Student: The target is an RNA polymerase sigma factor 70 region 4 type 2 domain-containing protein from Myxococcota.

Target sequence: MPAQALQLDVAPTLAMSVRETEHRERLSELVREKYSFVWRNLRRLGVSHAEVDDAVQEVFLTTGRRLPEIRPGAESAFLFRACEFVALRFRRRFARRREVGDDELVRSVDPRATPEQRAVQSEAREALQQILDSMPDEYRSVFVLFEMEQLSTAEIATTLDLPPGTVSSRIFRARRFFERAVERQGKR

Starting minibinder: MLREFAIILLEEIPAKKRGPLTDEEKLELLKNVVRGLFGDELDDEEIDELAEAAFAEWKRQNA

The structures and the effects on binding discussed here are all computed predictions, not measurements.

Take L29F with N32S. The binder's L29 touches target V120, while its N32 lies against and hydrogen-bonds to target Q117 and Q121. What is the expected affinity change?

Tutor: A decrease, with no reliable pose predicted. Serine may be too short for those hydrogen bonds, or phenylalanine too bulky beside V120, but this variant cannot separate the two.

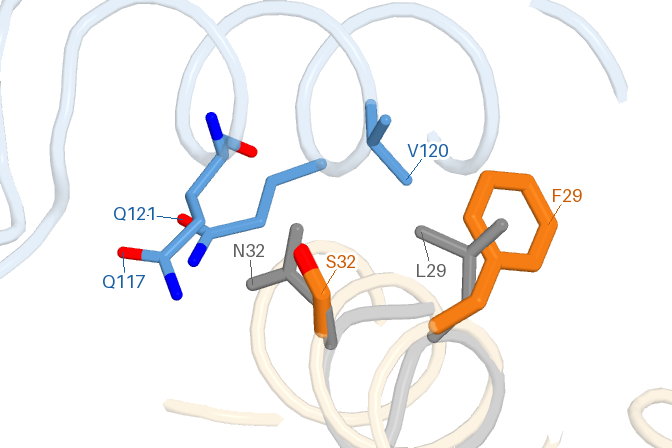
L29F and N32S laid onto the earlier pose by target Q117, V120 and Q121, with old side chains gray, new ones orange and target residues blue. These views use one predicted model apiece and draw its polar contacts as dashes; the discussion ignores those that don't recur across predictions.

Student: The binder's I13 rests against target V120 and E123. Is I13L bad news for predicted binding?

Tutor: No, good news: it rises, and I13L joins the running best. Leucine keeps only the contact with E123. Binder R35 gains target Q121, while binder K16 loses its salt bridge and N32 some contacts. That trade does not obviously explain the gain.

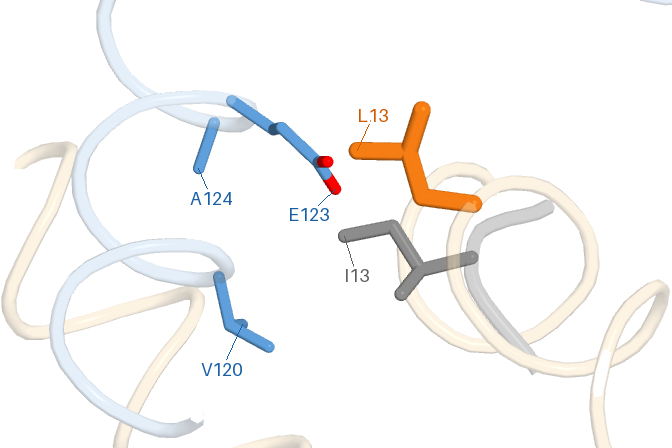
I13L beside target V120, E123 and A124.

Student: The binder's A6 has no consistent contact with the target. Would you expect A6I to help engagement?

Tutor: No, it should hinder it. Isoleucine finds no lasting partner either, and the binder adopts a different pose. The contacts leave the reason unclear.

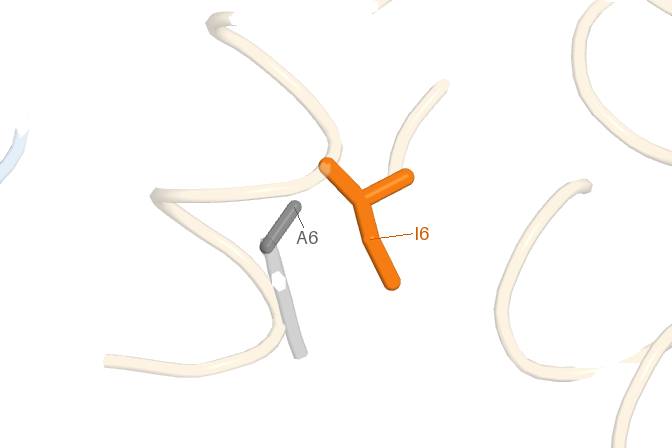
A6I, with no target residue near enough to draw.

Student: The binder's L2 nestles among target F143, E147, M148 and F178. Hypothetically, would L2R make binding worse or better?

Tutor: Worse, in the prediction. Arginine hydrogen-bonds to the target's M148 backbone and leans on Q150. The pose shifts, and binder M1 loses target F143, F178 and E179. The new contacts, including a salt bridge from binder E4 to target R175, apparently do not repay the lost hydrophobic packing here.

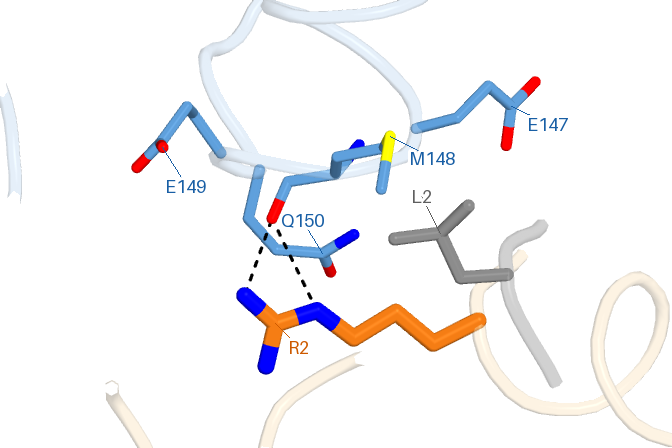
L2R near target E147, M148, E149 and Q150, with the old binder laid onto the new pose.

Student: The binder's L9 touches target A124. True or false: relative to the running best, L9I would favor binding.

Tutor: False; it is predicted to disfavor binding strongly, and no convincing pose emerges. Isoleucine branches closer to the backbone than leucine, which may spoil the fit of the binder's first helix.

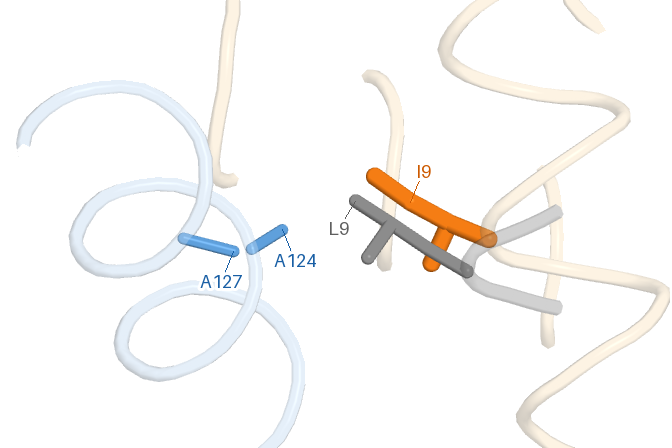
L9I laid onto the earlier pose beside target A124 and A127.

Student: Now pair L9I with E41D. Binder L9 touches target A124, and binder E41 lies against target R40 and forms a salt bridge with R44, near the like-charged E149. What is the expected affinity change?

Tutor: A decrease, though smaller than with L9I alone. In a shifted pose, I9 has no stable contact and binder M1 loses much of its packing. D41 forms salt bridges with both target arginines, which may cushion the loss.

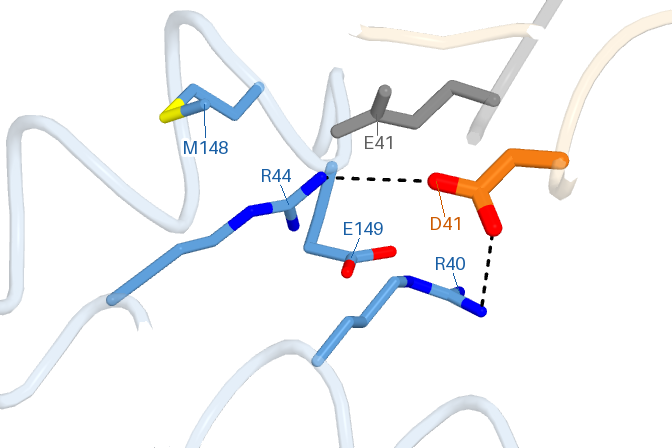
E41D among target R40, R44, M148 and E149.

Student: Binder M1 contacts target F143, E147, R175, F178 and E179, and binder L37 contacts target A124 and L128. Is M1F with L37N bad news?

Tutor: Yes, predicted binding suffers badly, with no trustworthy pose. Asparagine puts a polar group against a hydrophobic patch, and a rigid ring may not fit where flexible methionine does. Either could be responsible.

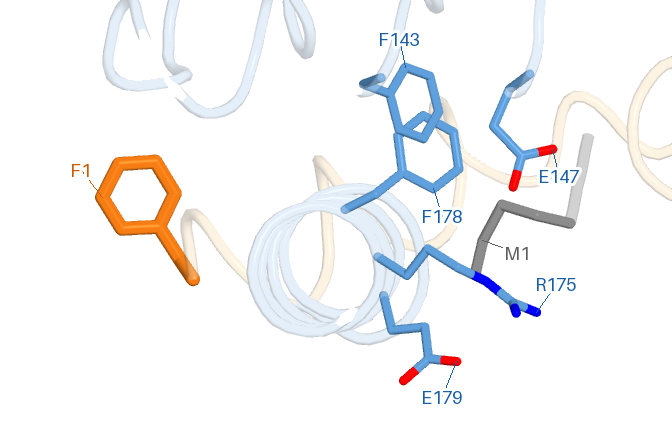
M1F laid onto the earlier pose among target F143, E147, R175, F178 and E179.

Student: Binder E12 touches target G186, and binder L13 touches target E123. Would you expect E12D with L13M to help?

Tutor: No, it should hinder engagement. The binder sits differently, with D12 forming salt bridges to target R44 and R125 and M13 just grazing target M148. New salt bridges evidently need not make a better interface.

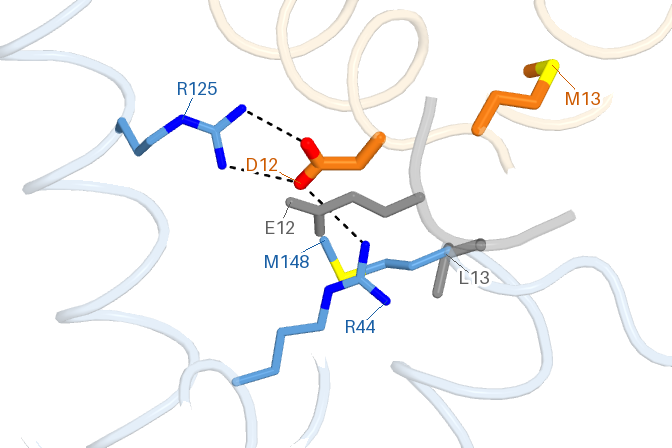
E12D and L13M near target R44, R125 and M148, with the old binder laid onto the new pose.

Student: Binder M1 sits in the target patch around F143 and F178, while binder N32 touches target Q117 and V120 and hydrogen-bonds to Q121. Would M1Y with N32S make binding worse or better?

Tutor: Much worse, by prediction, and the pose is uncertain. Both an aromatic at position 1 and serine at 32 have appeared in earlier losses, but neither appears alone, so the blame stays unassigned.

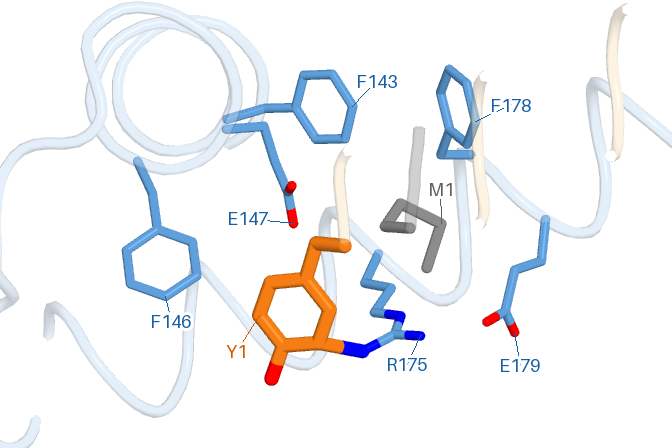
M1Y near target F143, F146, E147, R175, F178 and E179.

Student: The binder's F5 lies against target A127, L128, I131, F178 and V182. True or false: F5L would favor binding.

Tutor: False; predicted binding falls sharply, and no dependable pose remains. Leucine is hydrophobic too, but probably cannot cover this broad nonpolar surface as the ring does.

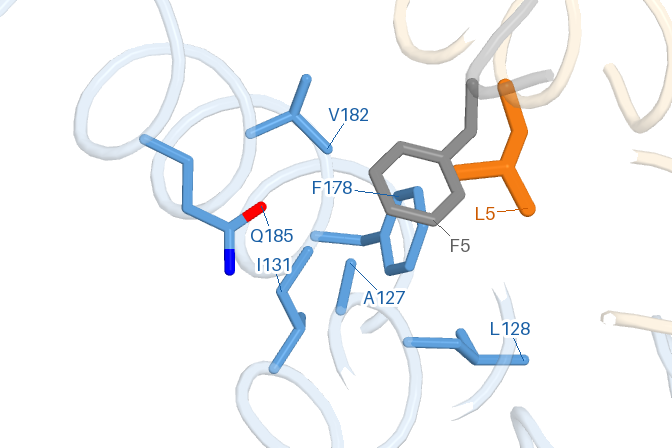
F5L laid onto the earlier pose among target A127, L128, I131, F178, V182 and Q185.

Student: Consider L2R and A6I together. Binder L2 touches target F143, E147, M148 and F178, and binder A6 has no regular partner. What is the expected affinity change?

Tutor: A large increase, and both enter the running best. The pose shifts, and R2 hydrogen-bonds to the backbones of target F146, Q150 and L151, a good use of arginine's reach and hydrogen-bond donors. Binder R3 meets target Q150, and binder F5 takes up target F143 and E147 as M1 lets go.

Each substitution alone is predicted to hurt, so the gain belongs to the pair. I6 still has no consistent contact, so its part is unclear; perhaps it favors the pose that R2 needs.

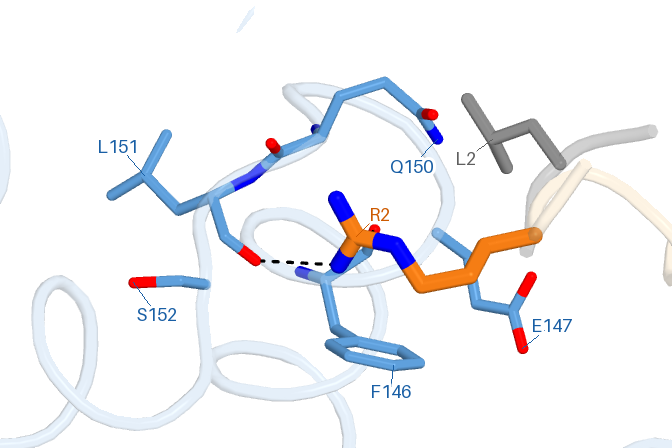
L2R by target F146, E147, Q150, L151 and S152, with the old binder laid onto the new pose.

Student: The binder's E12 now touches target V182 and G186. Is E12R bad news?

Tutor: No, the predicted news is neutral, so E12 stays. Arginine keeps the V182 contact but approaches the like-charged target R188, while binder R3 gains a backbone hydrogen bond to target E147. Tolerance of a charge reversal suggests that charge matters little here.

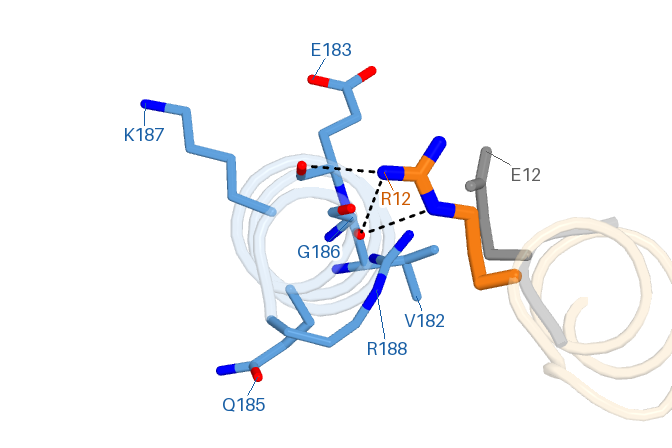
E12R beside target V182, E183, Q185, G186, K187 and R188.

Student: The binder's P14 touches target E123. Would you expect P14I to help?

Tutor: Yes, it should, and it is carried forward. Isoleucine reaches target A124 as well as E123. The pose shifts, with binder F5 trading target L128 and E147 for R175 and E179. Replacing proline restores a backbone hydrogen-bond donor in the first helix, which may help alongside the added packing.

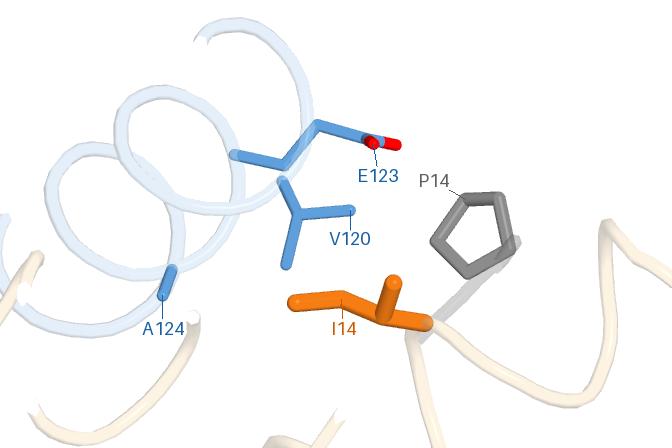
P14I beside target V120, E123 and A124.

Student: In this pose, binder I6 sits against target F143, E147, M148 and F178, and binder F38 against target M148. Would I6F with F38R make binding worse or better?

Tutor: Worse, as modelled. F6 keeps those contacts and adds target L128. R38 hydrogen-bonds to the M148 backbone but comes near the target's positive R44, and binder R2 loses its hold on target E147 and Q150. Charge repulsion or crowding by the ring could account for it.

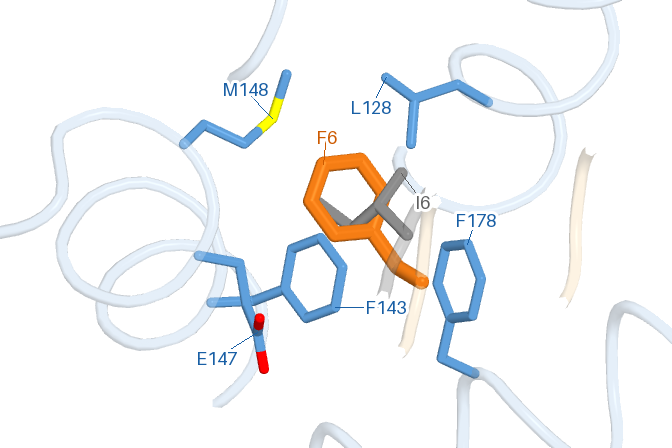
I6F among target L128, F143, E147, M148 and F178.

Student: The binder's L13 now rests on target Q185. True or false: L13P would favor binding.

Tutor: False; it is predicted to disfavor binding heavily. Proline only brushes target A127, V182 and Q185, the pose shifts, and binder R2 loses contacts with target F146, E147 and Q150. A kink in the helix could carry the damage that far.

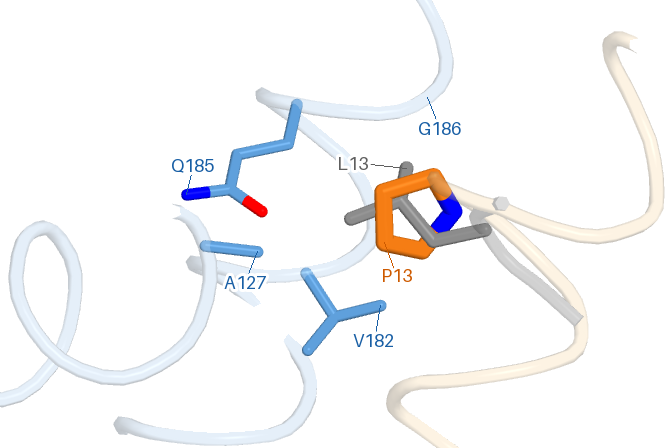
L13P near target A127, V182, Q185 and G186.

Student: The binder's K17 forms a salt bridge with target E123. What is the expected affinity change for K17G?

Tutor: None to speak of, so K17 remains. Glycine loses the bridge and makes no steady contact, suggesting that this charge pair contributes little, perhaps because binder R18 also pairs with E123.

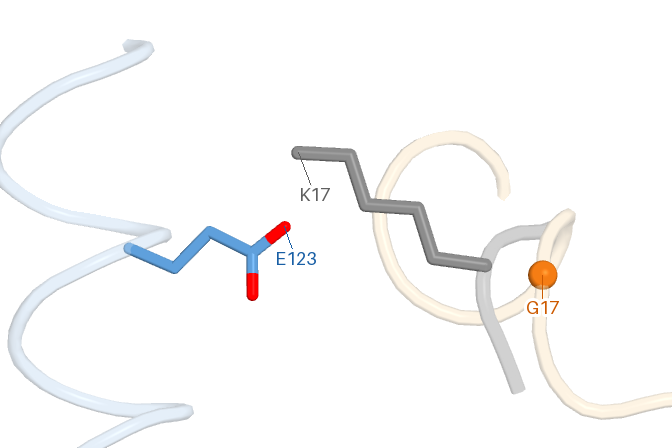
K17G beside target E123.

Student: The binder's I14 contacts target E123 and A124. Is I14L bad news?

Tutor: Yes, predicted binding suffers. Leucine keeps neither contact, and in the shifted pose binder F5 loses target R175 and E179 while binder I6 loses target F143. Since leucine also avoids proline's backbone problem, isoleucine's particular shape seems to matter.

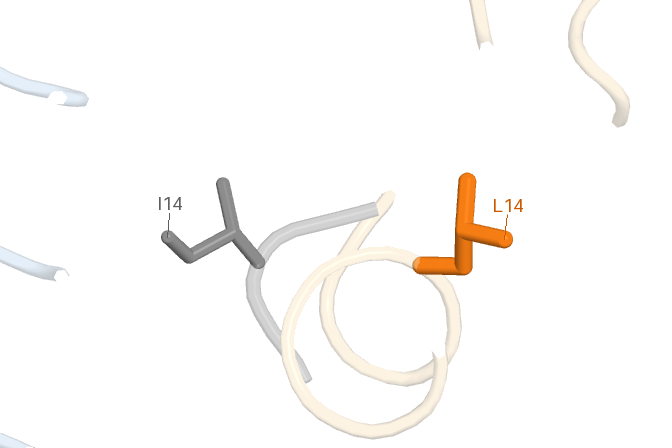
I14L with the old binder laid onto the new pose and no target residue near enough to draw.

Student: The binder's R18 forms salt bridges with target E116 and E123. Would you expect R18Y to help?

Tutor: No, predicted engagement seems unaffected, and R18 stays. Tyrosine merely skims target E116 and V120, so these salt bridges also look dispensable, at least with K17 present.

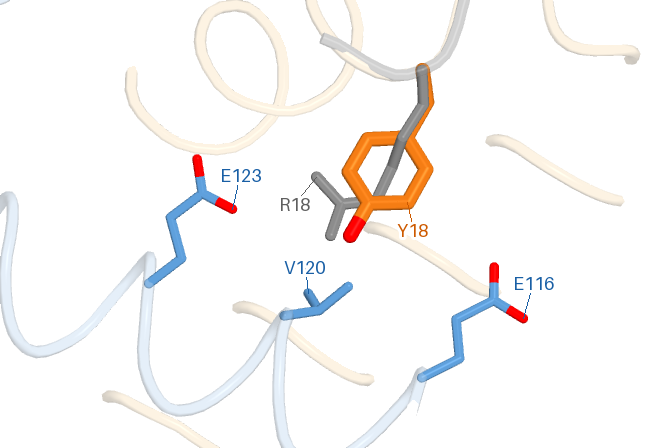
R18Y near target E116, V120 and E123.

Student: Which design is best overall?

Tutor: The one carrying L2R, A6I, I13L and P14I. It has a confidently modelled interface and is predicted to bind far better than the start.

Its sequence: MRREFIIILLEELIAKKRGPLTDEEKLELLKNVVRGLFGDELDDEEIDELAEAAFAEWKRQNA

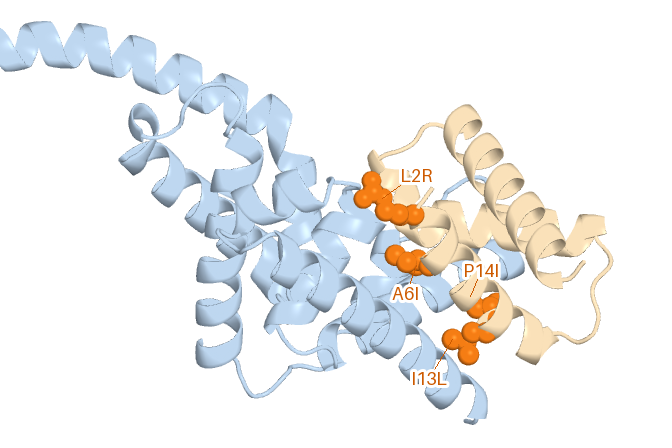
The whole final complex, with the target pale blue, the binder pale orange and side chains that differ from the start as orange spheres.

Student: What does this target want from a binder?

Tutor: The predictions favor a hydrophobic face on the first helix, anchored by hydrogen bonds. Binder position 2 suits arginine reaching the target backbone at F146, Q150 and L151, provided isoleucine occupies position 6. Position 5 favors phenylalanine, which ends up beside I6 on target F143 and F178. Leucine is preferred at 9 and 13, and isoleucine at 14, against target E123 and A124.

On the second helix, the modelled interface uses binder N32 for a hydrogen bond to target Q121, hydrophobic L29, L37 and F38 against target V120, L128 and M148, and acidic E41 by target R40 and R44. Changes there come only in pairs, so those preferences are less certain. Binder positions 12, 17 and 18 each tolerate a very different residue.

The predictions argue against shrinking F5, putting proline at 13 or 14, and treating leucine and isoleucine as interchangeable. They also warn against trading hydrophobic packing for salt bridges, or dismissing a substitution because it loses on its own.